Target, replication protein RepA from a Candidatus Lokiarchaeota archaeon: MEENRDNQKISAKRVMIKDLKKMEIGSQVQITGFVKGNIEEEKILLDDRTGEITIDIKKLKFPFKTDDLINVFAKVKPTMEGEKKLEAIFFQDMSNLNFDHFQKLYDVKKELTK

Starting design, a 91-residue minibinder: DEEEEAIIAALRNEDVELDEDEFALLFILLKELELETEMFVKGMEEAKEQNEEIVEQARRQVEEDRKLIKKMLRLLEKHSPDFREVIRRYQ

Co-folded model of the target and the binder:
């Protein structure tokens, strides 16, 4: 198994949801995906076509709508059930991306680093 | 998929030949990588105002992407006399 040479505790590593299980609690990530709606006032559901995840947006203004493409900087937090959740730090509008090409590029970069 | 595998092989070894469809996909991926790198740099600059520690590791990822851009450019330039029509189509 490869060492986690590039994993650092304060990293804002760009990952897709399918690979989030590999990220340590307390680490920071970037997830790019489509807004699927608000579950509650303080939570959103993000879908990056590899999965869906709930993101806690608590004190942050959230100026996006369902189906907007965004990038989320978030901290990985534990849950009592053992699942991981994300606590948002910052949002970025990504509406200029072609997500199909973004996904292909993500997979290419992942293969290159194996 | 076979086109992606060929691109990966060529990025690891410049002597690997690409056909026209593979070259076209490489050009598309380069343009996408340039765009996403620009957008992530902008996001990193905005995040820096809030938390300097977040930015350092994001910067390293941007540096890796810039190295990949250079590799993609070298491959495209090496093959560009053969594929000029493809390049014009996507500019």
């Amino acid at each position: 198994m490869e060492e986690n040479r590039d994993n650092q505790k304060i990293s804002a590593k760009r990952v897709m949801i399918k690979d989030l299980k590999k990220m340590e609690i307390g680490s920071q990530v970037q997830i790019t995906g489509f807004v699927k709606g608000n579950i509650e006032e303080e939570k959103i559901l993000l879908d990056d076509r590899t999965g869906e995840i709930t993101i806690d947006i608590k004190k942050l203004k959230f100026p996006f709508k369902t189906d907007d493409l965004i990038n989320v900087f978030a901290k990985v937090k534990p849950t009592m059930e053992g699942e991981k959740k994300l606590e948002a730090i910052f949002f970025q509008d990504m509406s200029n991306l072609n997500f199909d090409h973004f996904q292909k590029l993500y997979d290419v970069k992942k293969e290159l680093t194996k | 998929d076979e086109e992606e595998e060929a691109i990966i092989a060529a990025l690891r070894n410049e002597d690997v030949e690409l056909d026209e469809d593979e070259f076209a996909l490489l050009f598309i991926l380069l343009k996408e990588l340039e765009l996403e790198t620009e957008m992530f740099v902008k996001g990193m600059e905005e995040a820096k105002e809030q938390n300097e520690e977040i930015v350092e590791q994001a910067r390293r990822q941007v540096e890796e992407d810039r190295k990949l851009i250079k590799k993609m450019l070298r491959l495209l330039e090496k093959h560009s006399p053969d594929f000029r029509e493809v390049i014009r189509r996507y500019q």

The site on RepA combines a helical stretch from H101 to L112, strand residues including Q30, F73 and I89 to D93, and loops carrying R14 and M94 to N98. The binder's first helix lies near target K104, V108 and L112, its second runs from H101 and L105 toward the strands, and its third reaches F73, R14 and K109. All structures and binding outcomes here are computational predictions, and none has been measured. Each candidate is compared with the template, the best design up to that point.

The first candidate, L29->K, scores far below the starting design. L29, in the binder's second helix, rests against target L105, whereas the lysine variant cannot be placed on the target with any confidence. A charge probably fares badly against this hydrophobic partner.

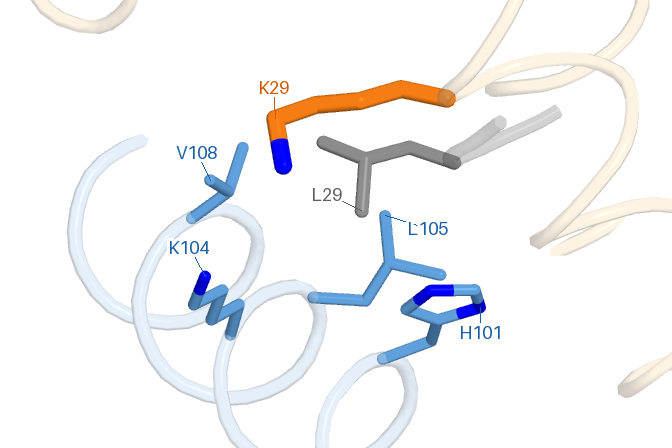
L29->K near target H101, K104, L105 and V108, with the old side chain in gray, the new one in orange and target residues in blue. These views use one predicted model apiece and draw its polar contacts as dashes; the text goes by what most predictions agree on, which may be fewer bonds.

With I28->V next door, computed binding goes down. Both side chains touch target H101, but valine is a carbon shorter and may cover the ring less well.

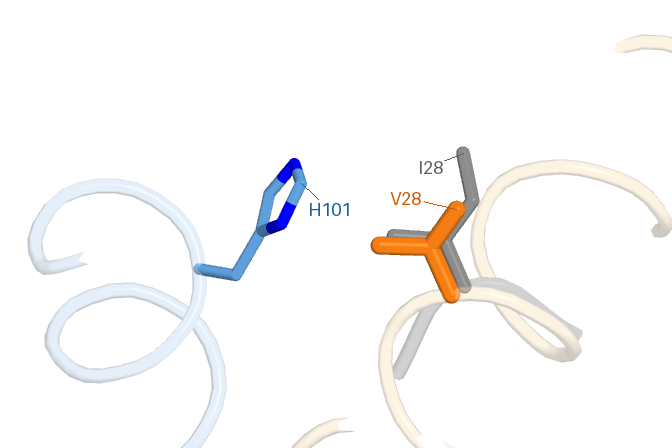
I28->V beside target H101.

Q50->E scores above the template and takes its place. The glutamine, in the loop before the binder's third helix, leans on target F90, while the glutamate has no lasting partner. Elsewhere, binder L29 gains target K104, and binder F40 moves from target R14, M94 and F102 to Q30 and F73. The gain may come from this resettling or from a more negative binder facing a site rich in basic residues, but the contacts do not decide it.

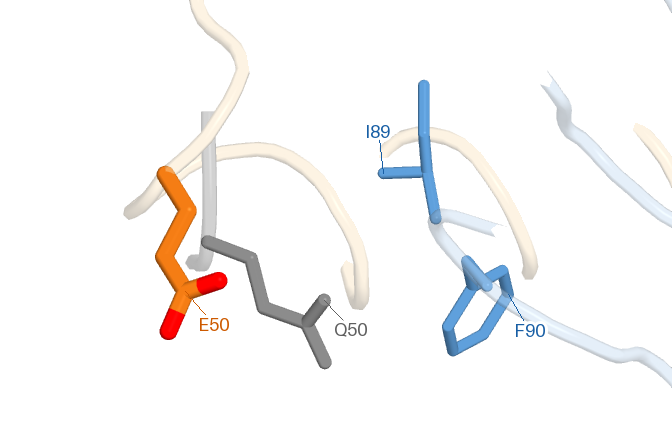
Q50->E with target I89 and F90.

Computed binding drops sharply with E53->Q. This third-helix glutamate has no stable contact with RepA, and the glutamine only grazes target Q28. The contacts leave so large a loss unexplained, though the charge could matter at longer range or within the binder.

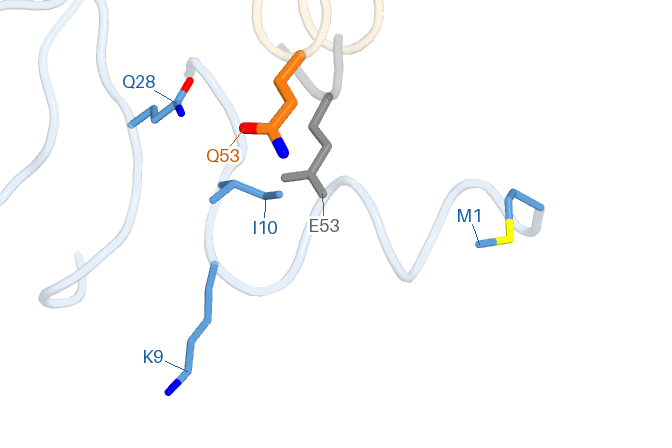
E53->Q with target M1, K9, I10 and Q28.

L11->F, in the first helix, scores level with the template and is not kept. Leucine and phenylalanine both lie against target L112, which binder I8 now reaches too. The spot appears to have room for a ring without rewarding it.

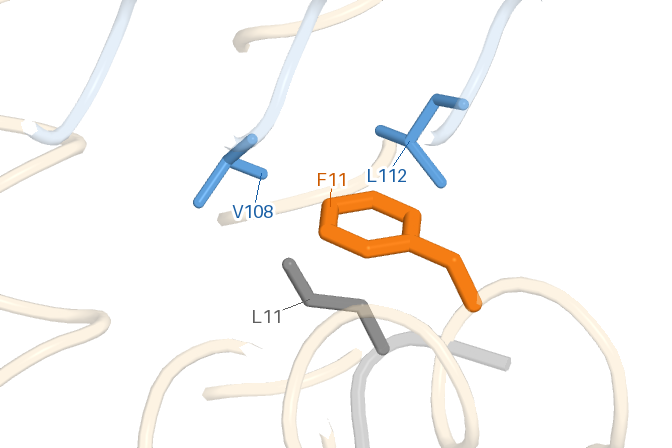
L11->F beside target V108 and L112.

For F40->D, computed binding goes up, and the template now carries Q50->E + F40->D. The second-helix phenylalanine sits against target Q30 and F73. Aspartate gives up those contacts and forms a salt bridge with target R14, while binder M39 fits against target Q92. Pairing with the arginine seems to be worth more here than a large hydrophobic surface.

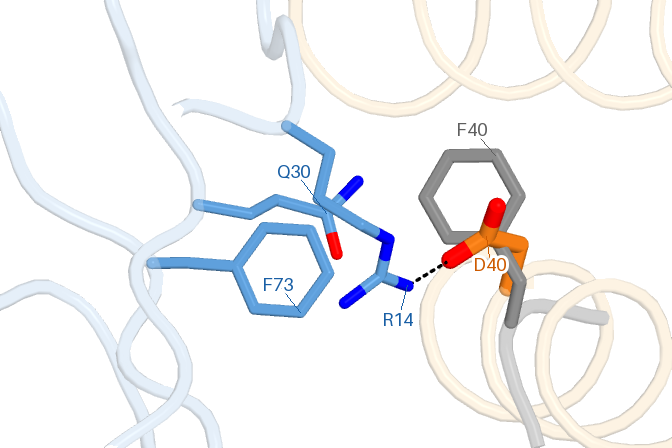
F40->D with target R14, Q30 and F73.

One position earlier, M39->T scores far below the new template. Methionine makes a backbone hydrogen bond to target Q92 and nestles against both Q92 and M94. Threonine retains the hydrogen bond and the M94 contact but loses the packing with Q92, and binder E36 draws against target R14. The long, flexible side chain probably fills a space that threonine cannot, and threonine is also less suited to a helix.

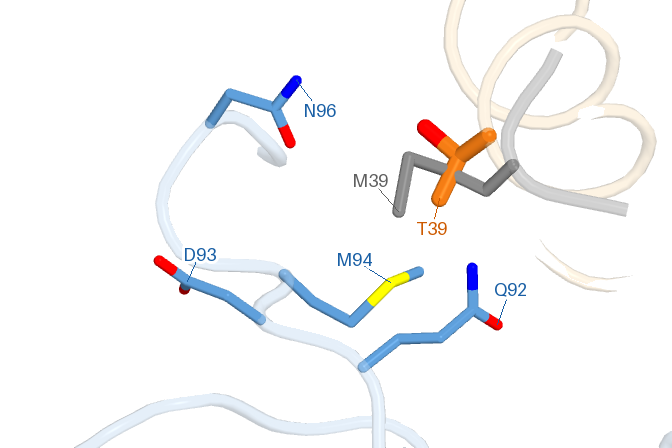
M39->T with target Q92, D93, M94 and N96.

L35->I leaves computed binding about where it was. Leucine, also in the second helix, meets target L97, while isoleucine only brushes N96 and L97. Since the looser contact costs little, a close fit here seems dispensable, and the template keeps leucine.

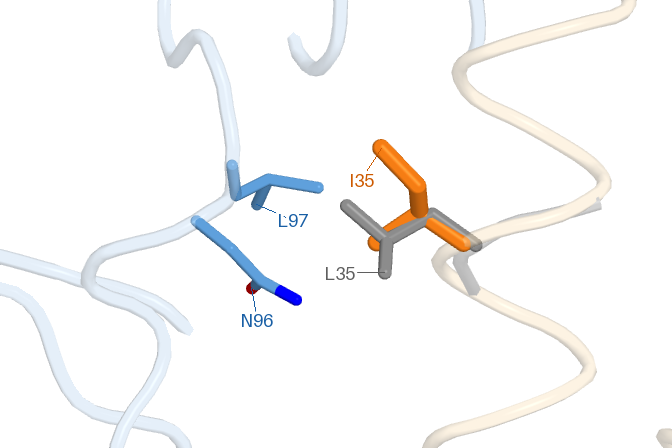
L35->I beside target N96 and L97.

Reversing a charge with E36->R sends computed binding down. The glutamate, midway along the second helix, forms salt bridges with target R14 and K109 and touches F102. Arginine hydrogen-bonds to target T32 and N71 and lies against M94, L97 and F102, but it also sets a positive charge next to R14. Binder E32 shifts from target L105 to N98, binder L35 shifts from L97 to N96, and binder M39 loses its packing with Q92. The new contacts apparently cannot repay the lost salt bridges and the likely repulsion.

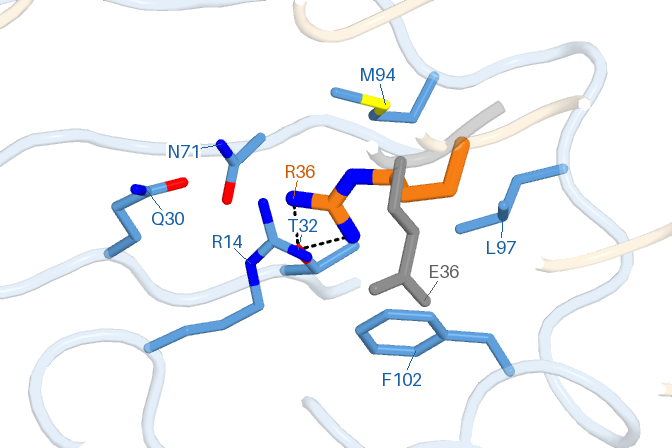
E36->R with target R14, Q30, T32, N71, M94, L97 and F102.

I8->A scores much the same as the template and is left aside. In the first helix, isoleucine contacts target V108 and E111, whereas alanine contacts E111 and L112. Binder L29 picks up V108, which may offset the lost bulk, and binder E5 comes near the like charge of target E111.

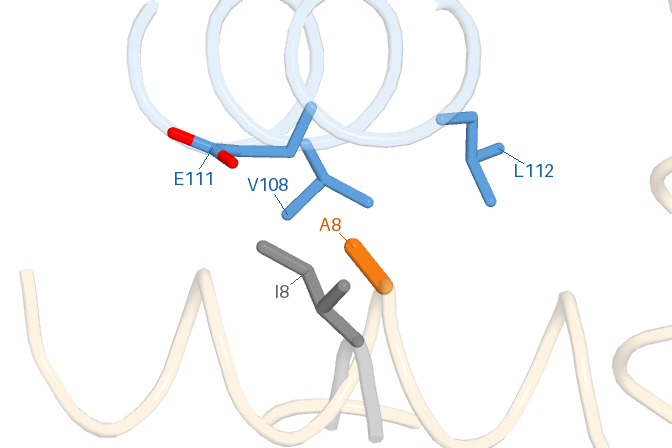
I8->A with target V108, E111 and L112.

L29->D brings a steep fall in computed binding. The template's leucine lies against target K104 and L105, and with aspartate the prediction finds no reliable binding mode. Even with a lysine nearby, an acid fares as poorly as the earlier base, which suggests that this position needs a nonpolar side chain.

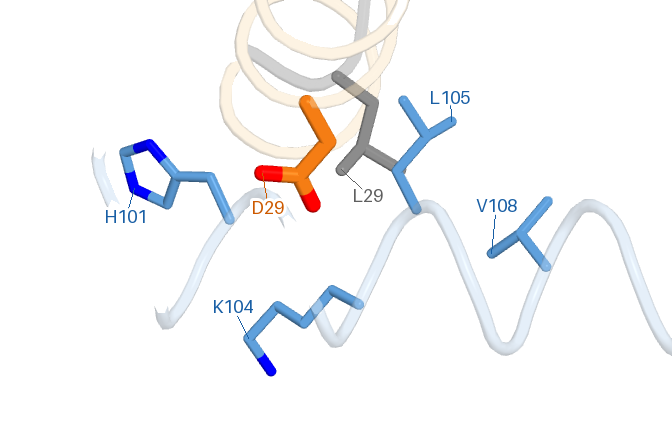
L29->D laid onto the earlier design's pose, with target H101, K104, L105 and V108.

The K42->N candidate scores below the template. Both residues make only glancing contact with target Q92, so the interface offers no clear cause. Asparagine is a poorer helix former than lysine and may unsettle this part of the second helix.

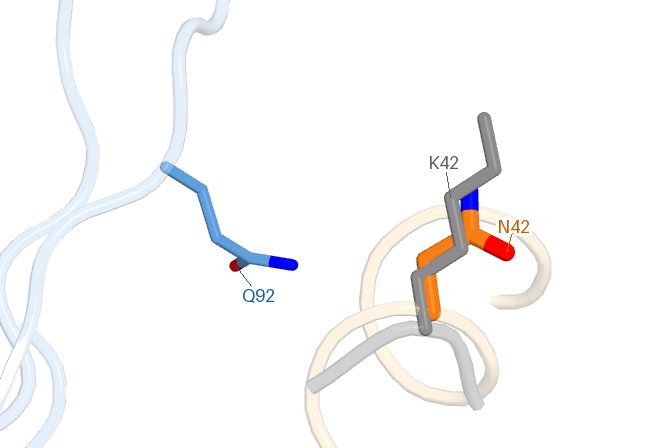
K42->N beside target Q92.

With I8->V, computed binding holds steady, and isoleucine stays. Valine keeps the same partners, target V108 and E111. Taken with the alanine result, this suggests that side-chain size matters little at position 8 within this range.

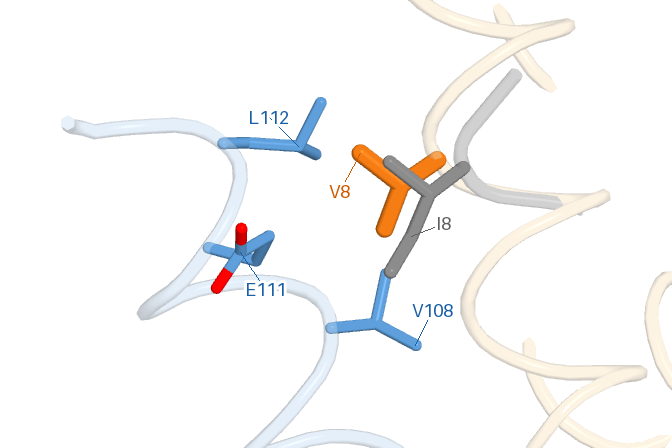
I8->V with target V108, E111 and L112.

Computed binding goes down for L68->Y. The third-helix leucine lies along target K109, the lysine that pairs with binder E36 and D65. Tyrosine leaves it for target L112, perhaps because the bulkier, more polar ring fits poorly in the leucine's place.

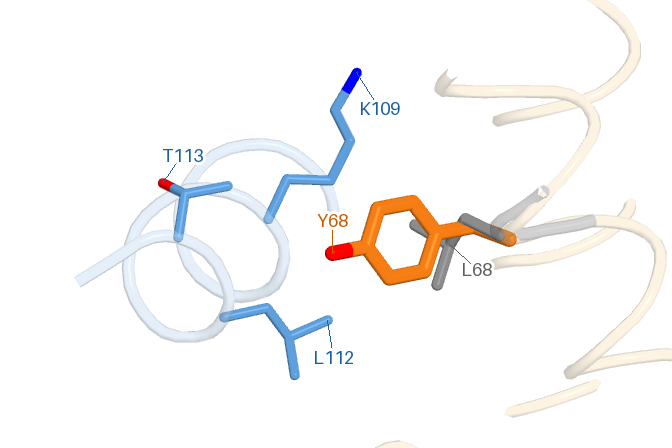
L68->Y with target K109, L112 and T113.

E36->V also scores below the template. Valine keeps the contact with target F102 but cannot form the salt bridges to R14 and K109. As with arginine, binder E32 gains target N98 and binder L35 gains N96, without making up the difference. Both replacements remove the acid, so its pairing with the basic residues is the likeliest thing missing.

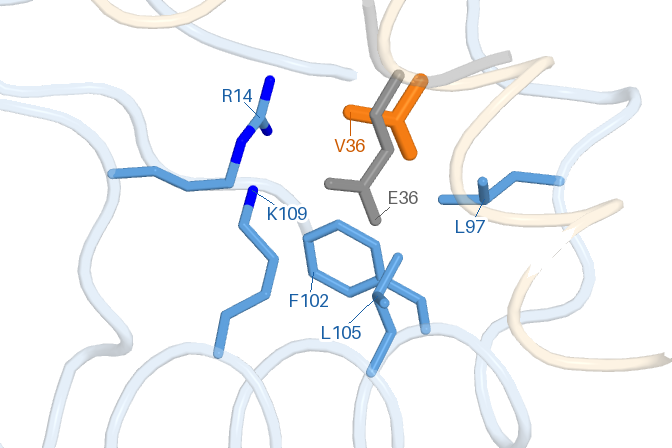
E36->V with target R14, L97, F102, L105 and K109.

Q57->V scores on a par with the template and is not carried forward. The third-helix glutamine just skims target S11, while valine settles against A12 and binder N51 gains target I89. These added contacts bring no net predicted benefit.

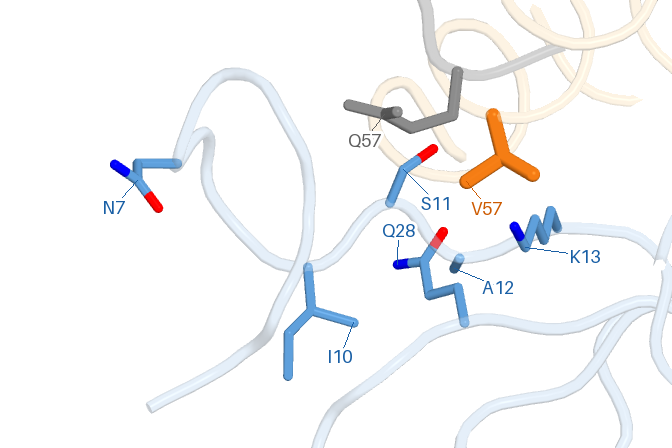
Q57->V with target N7, I10, S11, A12, K13 and Q28.

D1->S makes no real difference to computed binding, so aspartate remains. The binder's first residue loses its salt bridge with target K104, and serine finds no regular partner. A chain end is often mobile, and in the template binder E4 also pairs with K104, either of which could explain the tolerance.

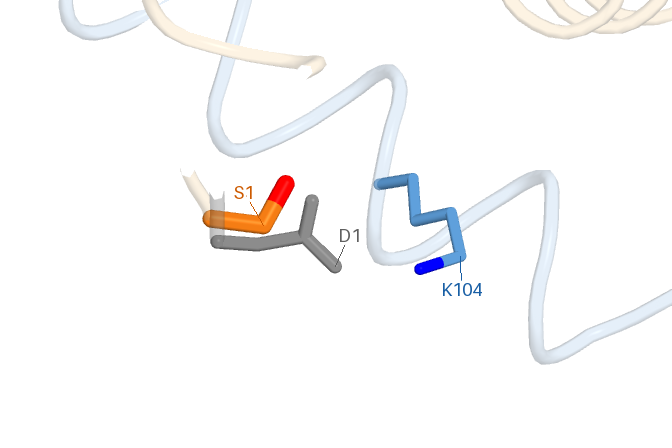
D1->S beside target K104.

The best design overall is Q50->E + F40->D, which scores far above the starting design and has a confidently predicted interface.

Final sequence: DEEEEAIIAALRNEDVELDEDEFALLFILLKELELETEMDVKGMEEAKEENEEIVEQARRQVEEDRKLIKKMLRLLEKHSPDFREVIRRYQ

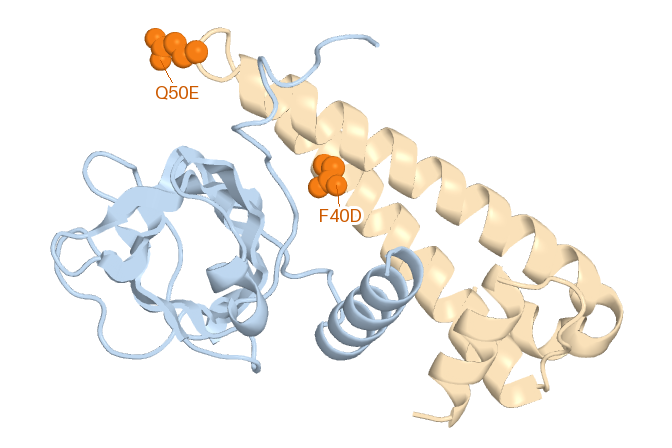
The final complex, with the target in pale blue, the binder in pale orange and the side chains that differ from the start as orange spheres.

Against RepA, the predictions favor a binder whose second helix combines hydrophobic contacts with well-placed acids. They favor leucine at 29 against target K104 and L105, isoleucine over valine at 28 against H101, and methionine at 39 against Q92 and M94. Acidic side chains at 36 and 40 suit target R14, with E36 also reaching K109. That lysine is further flanked by binder D65, which is untested, and by L68, which does better than tyrosine. Glutamate is preferred to glutamine at 50 and 53, although neither glutamate holds a steady contact. Positions 1, 8, 11, 35 and 57 accept the substitutions tried without gain.

The largest predicted losses come from a charge of either sign at 29, threonine at 39 and glutamine at 53. Removing or reversing the charge at 36 and placing asparagine at 42 are also disfavored. Extra contacts alone do not raise computed binding here, and the predictions lean toward side chains that match the local chemistry, nonpolar beside target L105 and acidic beside R14 and K109.